The target is a helix-turn-helix domain-containing protein from Acinetobacter: MKKQLSMMSDFEKQKLLNQFLHAPTEQLFPQESVAVYLQCSTNTLQRLRCVGGGMPYTKIGRTVAYKKQDVLEYQESRTVMNTAQLAS

The starting antibody Fv, with heavy (HC) and light (LC) chains each numbered sequentially, is: VH: QVQLQQSGPRLVRPSQTLSLTCAISGDSVNNGYSAWSWIRQSPSRGLEWLGRTVFDGSWRNYYAVSVKSRITVNPDTSRNQFTLQLNSVTPEDTALYYCARISAEDGEGGGFHYWGQGTLVTVSS VL: QSALTQPASVSGSPGQSITISCTGTSSNIGLYGDVSWYQQHPDKAPKVLLYDDDERASGVSSRFSGSKSGNTASLTISGLQAEDQADYHCSSKASGNLEVFGGGTKLTVL

A model of the two together, with the target as the first chain:
């Protein structure tokens, strides 16, 4: 799992994570919240939007949002496929 | 400079397998910031995206519903190329076939910025 | 049938502006946007003009512009020139990590 959070304190990340964990599954989140939850960079999310293989997203203008349900489904599908990768 | 060179122009008989190769220079087929697609064009259907392969820790393939049961796109890192195999062809598969590349390094979203030269494949008895 | 609907043909005179529409659904244009536009001259591979709805590819004239509203994207060509006579295609990302194309539009410059 790859993580790059150059601008956030641990406190800020914990706030984003708590907001995500306690939200309804229909709630939309910006990519920063999703990156904290998945422990990856926002560059990883941008790459997946471009080349495919990531979660569904919504764009309103230049703003990207992800539905919590889709994030959870993505994580679950990757966990099954990536058991050897998670051993690291 | 990225270039895509296609090979395998063919007359293919119905029920056989269509096979095409796209050789890559200026990029690596396993570059995780690139995705490698096959697209075909005919007068009746226009441009039709067939499928793509991309490396994201493992190889992932995505195929158009219309051909999903018959298509395979295979990367080959040792030759730095990717291939199209389309099984059980009919005359409806007659088209001009292109390989194409999207790169995340060229910006958000990206288009098919790089195209091969095209290969006309005729499926006929 | 193409997943995205374009007019089969459009025409205009030199110096005019024309617009080509590309209509999809909530499972493609309406879901993601990320529409791209391609110009194709006879016997040539398509060449990307615009991507990400309205971003011009390198070397593409500012006479080409793009927009999107709901399920419909548009390509506008201002200051129409003879060399703009070509086929124009739109594409969009679609649900399921797929891509879809429009049926294409033949532009004639009269």
């Amino acid at each position: 799992m790859k993580k790059q959070l150059s601008m956030m304190s641990d406190f800020e990340k914990q706030k984003l994570l708590n907001q995500f964990l306690h939200a309804p599954t229909e709630q939309l989140f910006p990519q920063e919240s999703v990156a904290v939850y998945l422990q990856c960079s926002t560059n990883t999310l941008q790459r997946l939007r471009c080349v495919g293989g990531g979660m569904p997203y919504t764009k309103i203008g230049r703003t990207v949002a992800y539905k919590k349900q889709d994030v959870l489904e993505y994580q679950e599908s990757r966990t099954v496929m990536n058991t050897a990768q998670l051993a690291s | 400079q990225v270039q895509l060179q296609q090979s395998g122009p063919r007359l293919v008989r119905p029920s056989q397998t269509l096979s095409l190769t796209c050789a890559i220079s200026g990029d690596s087929v396993n570059n995780g910031y690139s995705a490698w697609s096959w697209i075909r064009q005919s007068p009746s259907r226009g441009l039709e995206w067939l499928g793509r392969t991309v490396f994201d820790g493992s190889w992932r393939n995505y195929y158009a519903v219309s051909v999903k049961s018959r298509i395979t796109v295979n990367p080959d890192t040792s030759r730095n190329q990717f291939t199209l195999q389309l099984n059980s062809v009919t005359p409806e598969d007659t088209a001009l076939y292109y390989c194409a590349r999207i790169s995340a390094e060229d910006g958000e979203g990206g288009g098919f910025h790089y195209w091969g030269q095209g290969t006309l494949v005729t499926v006929s008895s | 049938q193409s997943a995205l609907t374009q007019p089969a043909s459009v025409s205009g005179s030199p110096g005019q502006s024309i617009t080509i529409s590309c209509t999809g659904t909530s499972s493609n244009i309406g879901l993601y946007g990320d529409v791209s536009w391609y110009q194709q001259h006879p016997d040539k591979a398509p060449k990307v003009l615009l991507y990400d709805d309205d971003e011009r590819a390198s070397g593409v004239s500012s006479r080409f512009s793009g927009s999107k509203s709901g399920n419909t994207a548009s390509l506008t060509i201002s200051g129409l020139q003879a060399e703009d006579q070509a086929d124009y295609h739109c594409s969009s990302k679609a649900s399921g990590n797929l891509e879809v194309f429009g049926g294409g539009t033949k532009l004639t410059v009269l």

All structures and binding effects below are computed predictions, not experimental findings.

The first variant combines LC Y32N and LC D54G. The original tyrosine, in CDR-L1, rests against target Y57, and the aspartate, in CDR-L2, forms a salt bridge with target R62. The model suggests that the pair leaves affinity about where it was. The asparagine only grazes target T58 and K59, and the salt bridge is gone, while HC I102 gains contact with target C50. The lost interactions appear dispensable or offset. The starting design remains the incumbent, the best so far.

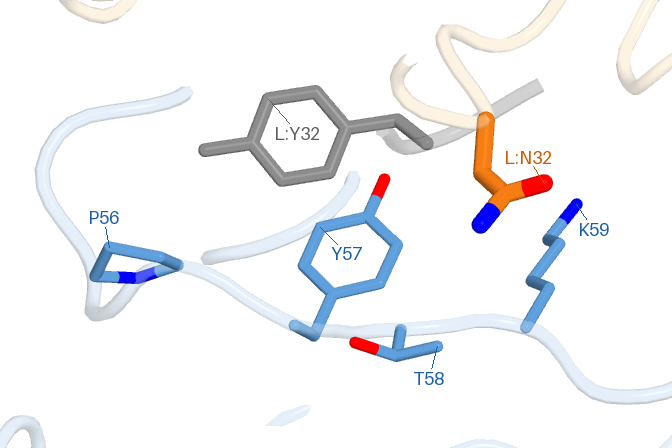
LC Y32N beside target P56, Y57, T58 and K59, with the old side chain gray, the new one orange and target residues blue. The close-ups each come from a single predicted structure, whose polar contacts are dashed; the discussion ignores those that don't recur across predictions.

LC K93E reverses the charge of a CDR-L3 lysine that lies against target C50 and hydrogen-bonds to its backbone. The mutation likely disfavors complex formation and is dropped. No reliable bound structure emerges, but glutamate cannot donate a hydrogen bond to a backbone carbonyl as lysine can, which may explain the loss.

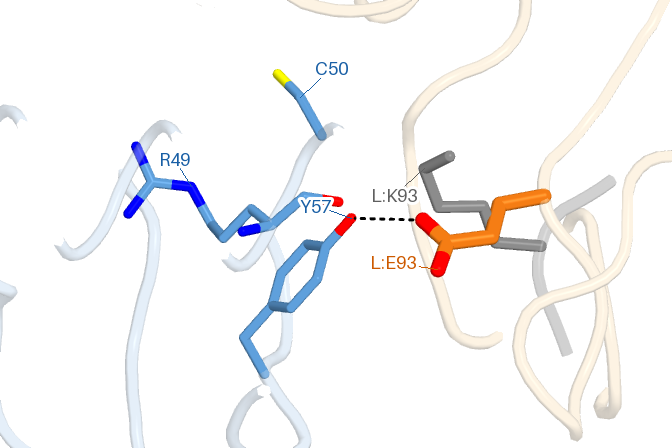
LC K93E with target R49, C50 and Y57.

HC R60Q replaces a CDR-H2 arginine close to the like-charged target R78. This variant looks like neither a better nor a worse binder in the model, so the incumbent stays. The glutamine makes no lasting contact, and LC D53 gains a salt bridge with target K59. Any repulsion between the arginines seems to cost little.

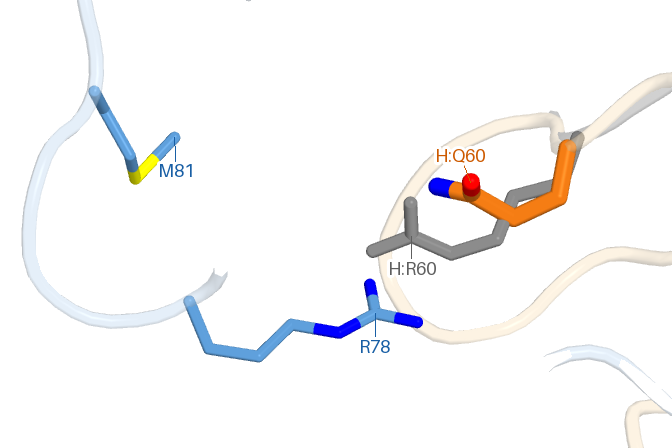
HC R60Q with target R78 and M81.

HC G32Y and HC D56W alter two partners of target R47. The CDR-H1 glycine hydrogen-bonds to it through the backbone, and the CDR-H2 aspartate forms salt bridges with it and target R78. The model suggests that affinity falls, and neither mutation is kept. The complex cannot be placed with confidence, so crowding by the two aromatic side chains is only a possibility.

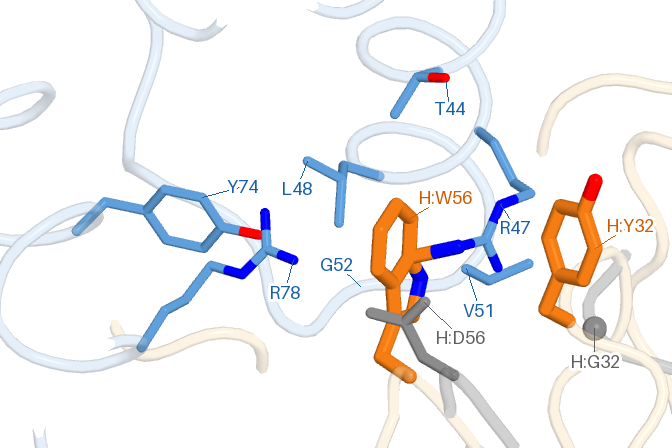
HC G32Y and HC D56W near target R47, L48, V51 and R78.

LC D52W replaces a CDR-L2 aspartate that has no stable contact with the target. The mutation is predicted to favor complex formation strongly, and this variant becomes the incumbent. The tryptophan packs against target Y57, K59 and V64, and its backbone hydrogen-bonds to K59. LC L31 also reaches target P56, although two contacts with target R47 and the salt bridge from LC D34 to target K59 disappear. The broad indole probably more than repays these losses by covering a ring, a valine and the hydrocarbon part of a lysine.

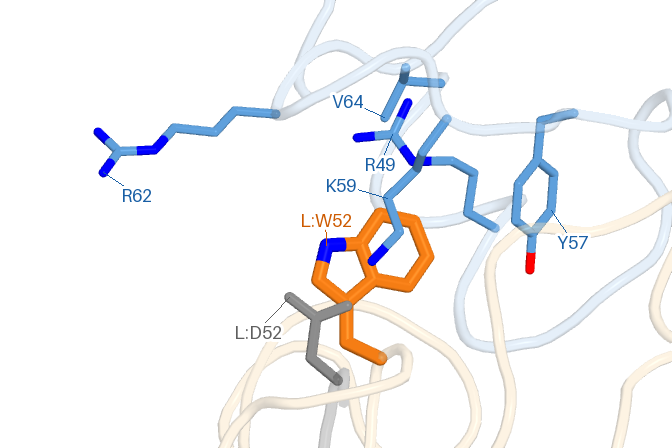
LC D52W with target Y57, K59 and V64.

HC Y33Q removes a ring that lies on target R47, while LC G33N adds a side chain where glycine skims target Y57, T58 and K59. The modelled variant looks like a worse binder than the incumbent and is discarded. The asparagine meets target K59, but the glutamine hardly reaches R47, and LC Y32 and D34 lose their hold on target Y57. Either mutation could be responsible.

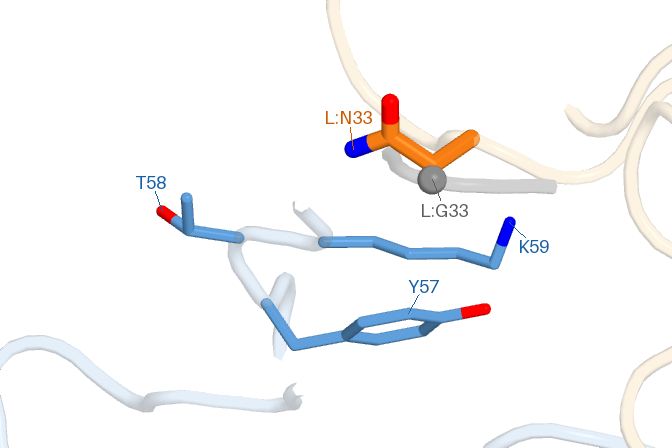
LC G33N with target Y57, T58 and K59.

HC D56L and LC L31Q replace, respectively, the aspartate paired with target R47 and a CDR-L1 leucine touching target P56. The model suggests that affinity rises, and both mutations enter the incumbent. HC L56 packs against L48 in a target helix, while LC Q31 only brushes target P56 through K59. A nonpolar contact may be worth more here than a salt bridge, though the two mutations' effects cannot be separated.

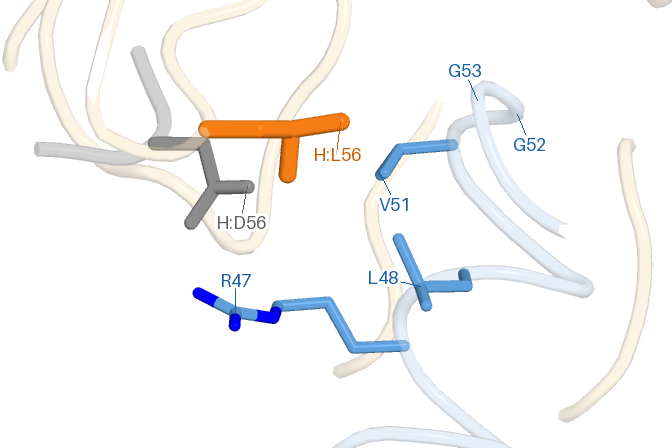
HC D56L with target R47, L48 and V51.

HC L56R and HC G57M change the leucine on target L48 and its neighbor, which grazes target Q85. Together they likely disfavor complex formation by a wide margin, and the incumbent stands. The arginine still touches target L48 and hydrogen-bonds to target Y74 and the G53 backbone, while the methionine lies against Q85. However, the new positive charge sits near target R47, and repulsion may outweigh the added contacts.

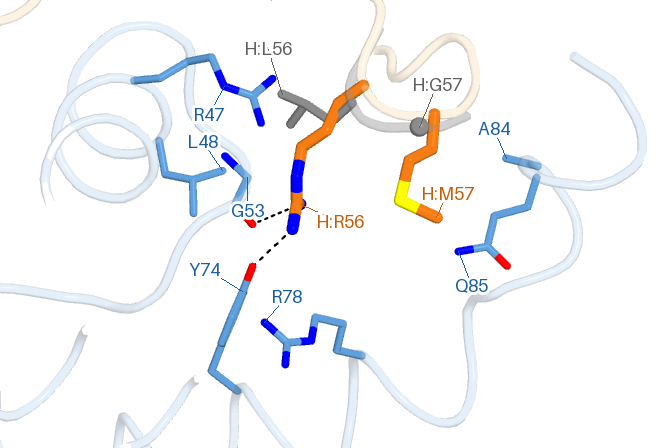
HC L56R and HC G57M with target R47, L48, G53, Y74 and Q85.

HC G32W and LC G33Y enlarge two glycines, the first lightly touching target R47 and V51, the second target K59. The variant is predicted to be a far worse binder than the incumbent and is set aside. No trustworthy pose is found. One site may lack room for its new ring or need glycine's backbone freedom.

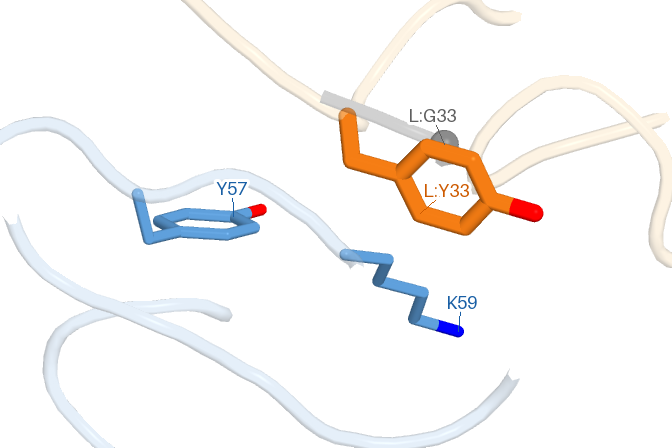
LC G33Y with target Y57 and K59.

HC L56Y changes only the leucine that meets target L48. The model suggests that affinity is lower than before, so leucine stays. The tyrosine contacts both R47 and L48 of the target, and LC E55 gains a salt bridge with target R62. These contacts do not explain the decline, although a compact aliphatic group may simply fit better.

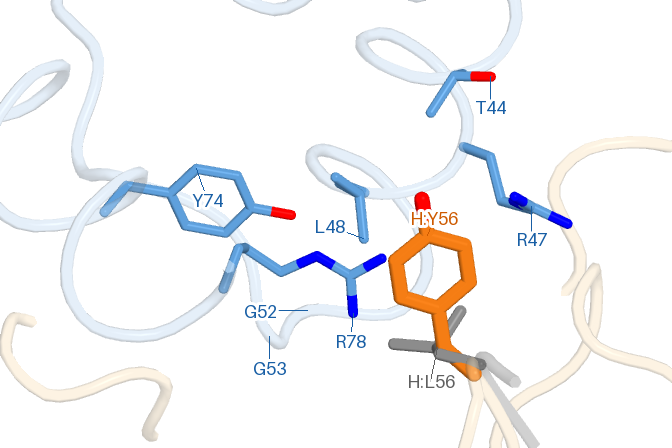
HC L56Y with target R47, L48, Y74 and R78.

HC R60Q returns alongside HC H113K. The arginine now rests on target M81, and the CDR-H3 histidine has no persistent target contact. The pair likely leaves complex formation about unaffected and is not retained. The glutamine scarcely reaches M81 and the lysine finds no partner, while LC Q31 gains hydrogen bonds to the target backbone. The M81 contact appears minor or replaceable.

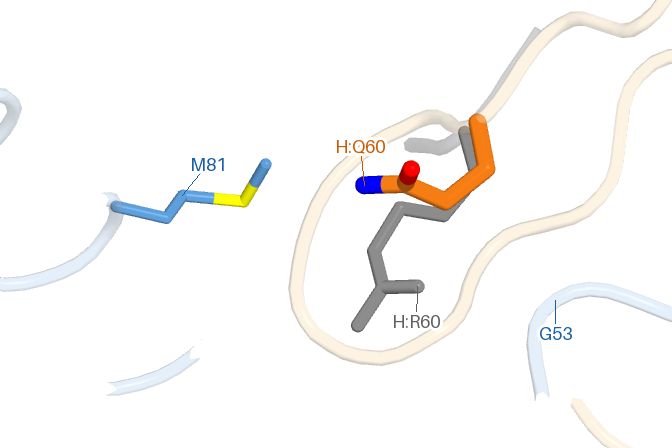
HC R60Q with target G53 and M81.

HC E105D in CDR-H3 and LC E55K in CDR-L2 change glutamates that lack steady target contacts in the incumbent. In the model, this looks like neither a better nor a worse binder, and the incumbent is unchanged. Neither new residue engages the target. Gains by HC A104 and LC Q31 may balance the loss of some LC W52 contacts and of a salt bridge between HC E108 and target R49.

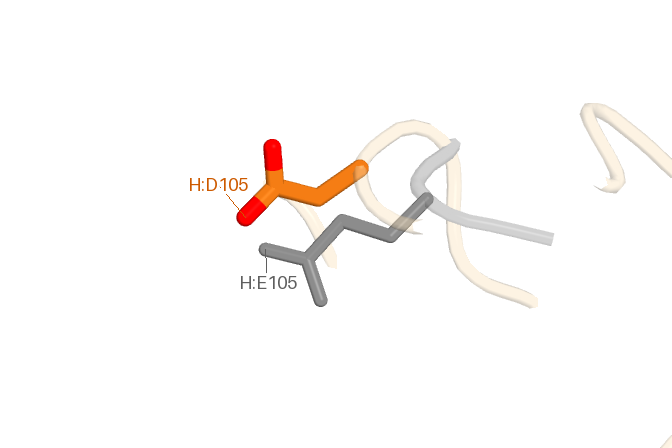
HC E105D, with no target residue near enough to be drawn.

HC Y33G and HC A35Y alter CDR-H1 residues that sit against target R47 and V51, respectively. The model suggests that affinity drops sharply, and both are rejected. Without a dependable pose the cause is uncertain, but the pair plausibly uncovers the arginine while forcing a ring into space suited to a methyl group.

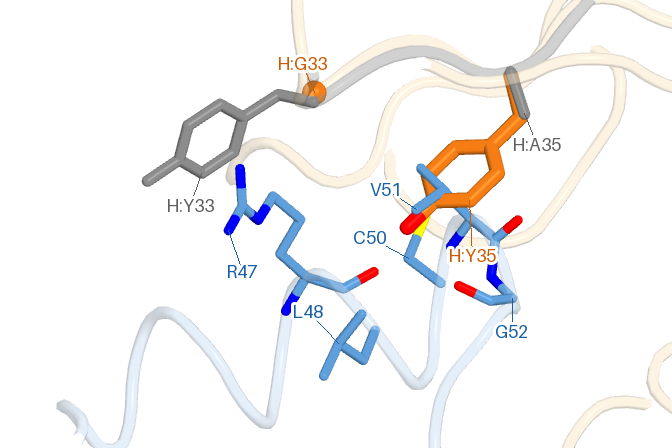
HC Y33G and HC A35Y laid onto the incumbent's pose, with target R47, L48 and V51.

HC Y33D replaces the same tyrosine on target R47, and LC Q31N shortens the glutamine that skims target P56 through K59. The combination likely disfavors complex formation and is not carried forward. The aspartate forms a salt bridge with target R47, while the asparagine remains loosely engaged. Charge pairing may be a poor substitute for a ring against this arginine, though the LC mutation could contribute.

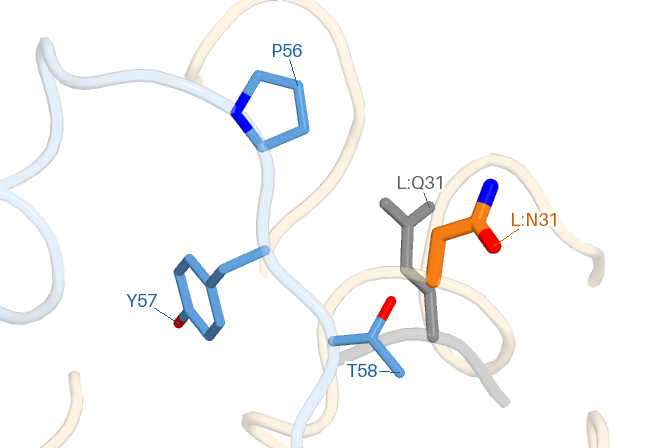
LC Q31N with target P56, Y57 and T58.

HC G109W changes a CDR-H3 glycine that brushes target C50, and LC W52F changes the tryptophan covering target Y57, K59 and V64. The computed variant looks like a worse binder, so the incumbent holds. HC W109 still only brushes C50, whereas LC F52 makes no stable contact and LC D53 loses its salt bridge to target K59. The smaller ring probably cannot span the patch, although its effect is not isolated.

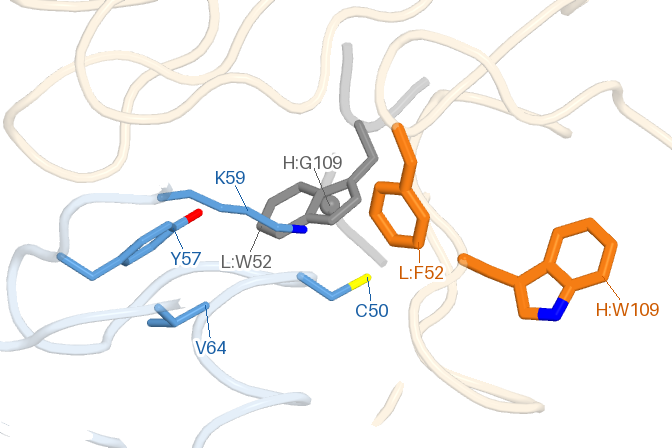
LC W52F and HC G109W with target C50, Y57, K59 and V64.

HC I102V trims a CDR-H3 isoleucine lying on target C50, and LC G33W enlarges the glycine that grazes target K59. The model suggests that affinity is higher than before, and both mutations join the incumbent. The valine only lightly touches target C50 and V51, but the tryptophan packs against K59 and hydrogen-bonds to it through the backbone. LC Q31 gains hydrogen bonds with target Y57 and T58, as does LC K93 with target R49. Closer LC contact plausibly drives the gain, though the valine may share the credit.

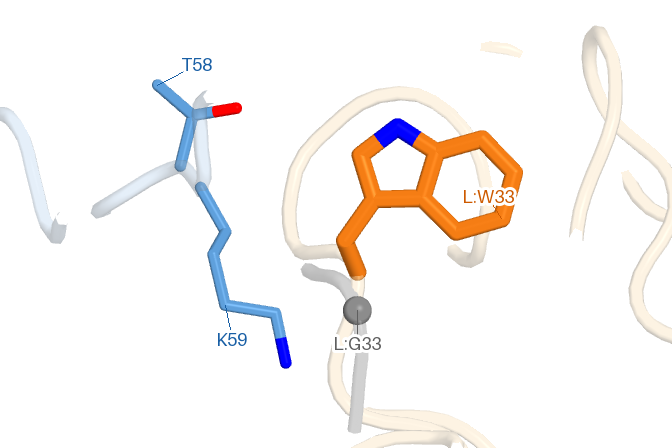
LC G33W with target T58 and K59.

This variant is the best overall and is predicted to bind far better than the start. It carries HC D56L and I102V with LC L31Q, G33W and D52W: VH: QVQLQQSGPRLVRPSQTLSLTCAISGDSVNNGYSAWSWIRQSPSRGLEWLGRTVFLGSWRNYYAVSVKSRITVNPDTSRNQFTLQLNSVTPEDTALYYCARVSAEDGEGGGFHYWGQGTLVTVSS VL: QSALTQPASVSGSPGQSITISCTGTSSNIGQYWDVSWYQQHPDKAPKVLLYWDDERASGVSSRFSGSKSGNTASLTISGLQAEDQADYHCSSKASGNLEVFGGGTKLTVL

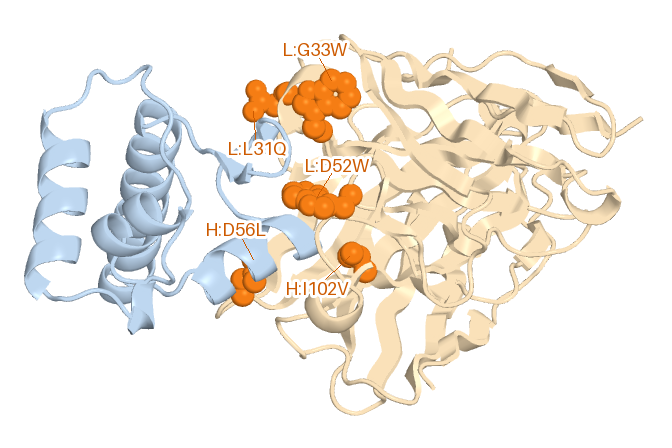
The final complex, with the target pale blue, the binder pale orange and side chains that differ from the start as orange spheres.

The predictions favor a binder that covers two parts of this target. The patch of target Y57, K59 and V64 calls for tryptophan at LC 52, the clearest single gain. In the best design, a second tryptophan at LC 33 and the acidic LC D53 also engage K59, while LC Y32 and D34 hold Y57. Along the helix from target R47 to V51, the favored arrangement has tyrosine at HC 33 against R47, leucine at HC 56 against L48, a small alanine at HC 35 against V51, and lysine at LC 93 donating hydrogen bonds to the target backbone.

The predictions argue against glutamate at LC 93 and tyrosine at HC 56. With less certainty, because the mutations come in pairs, they also discourage arginine or tryptophan at HC 56, aromatic residues at HC 32 or 35, removal of HC Y33, and a smaller ring at LC 52. Although the site is rich in positive charge, well-fitted nonpolar and aromatic side chains are expected to serve better than simply adding salt bridges.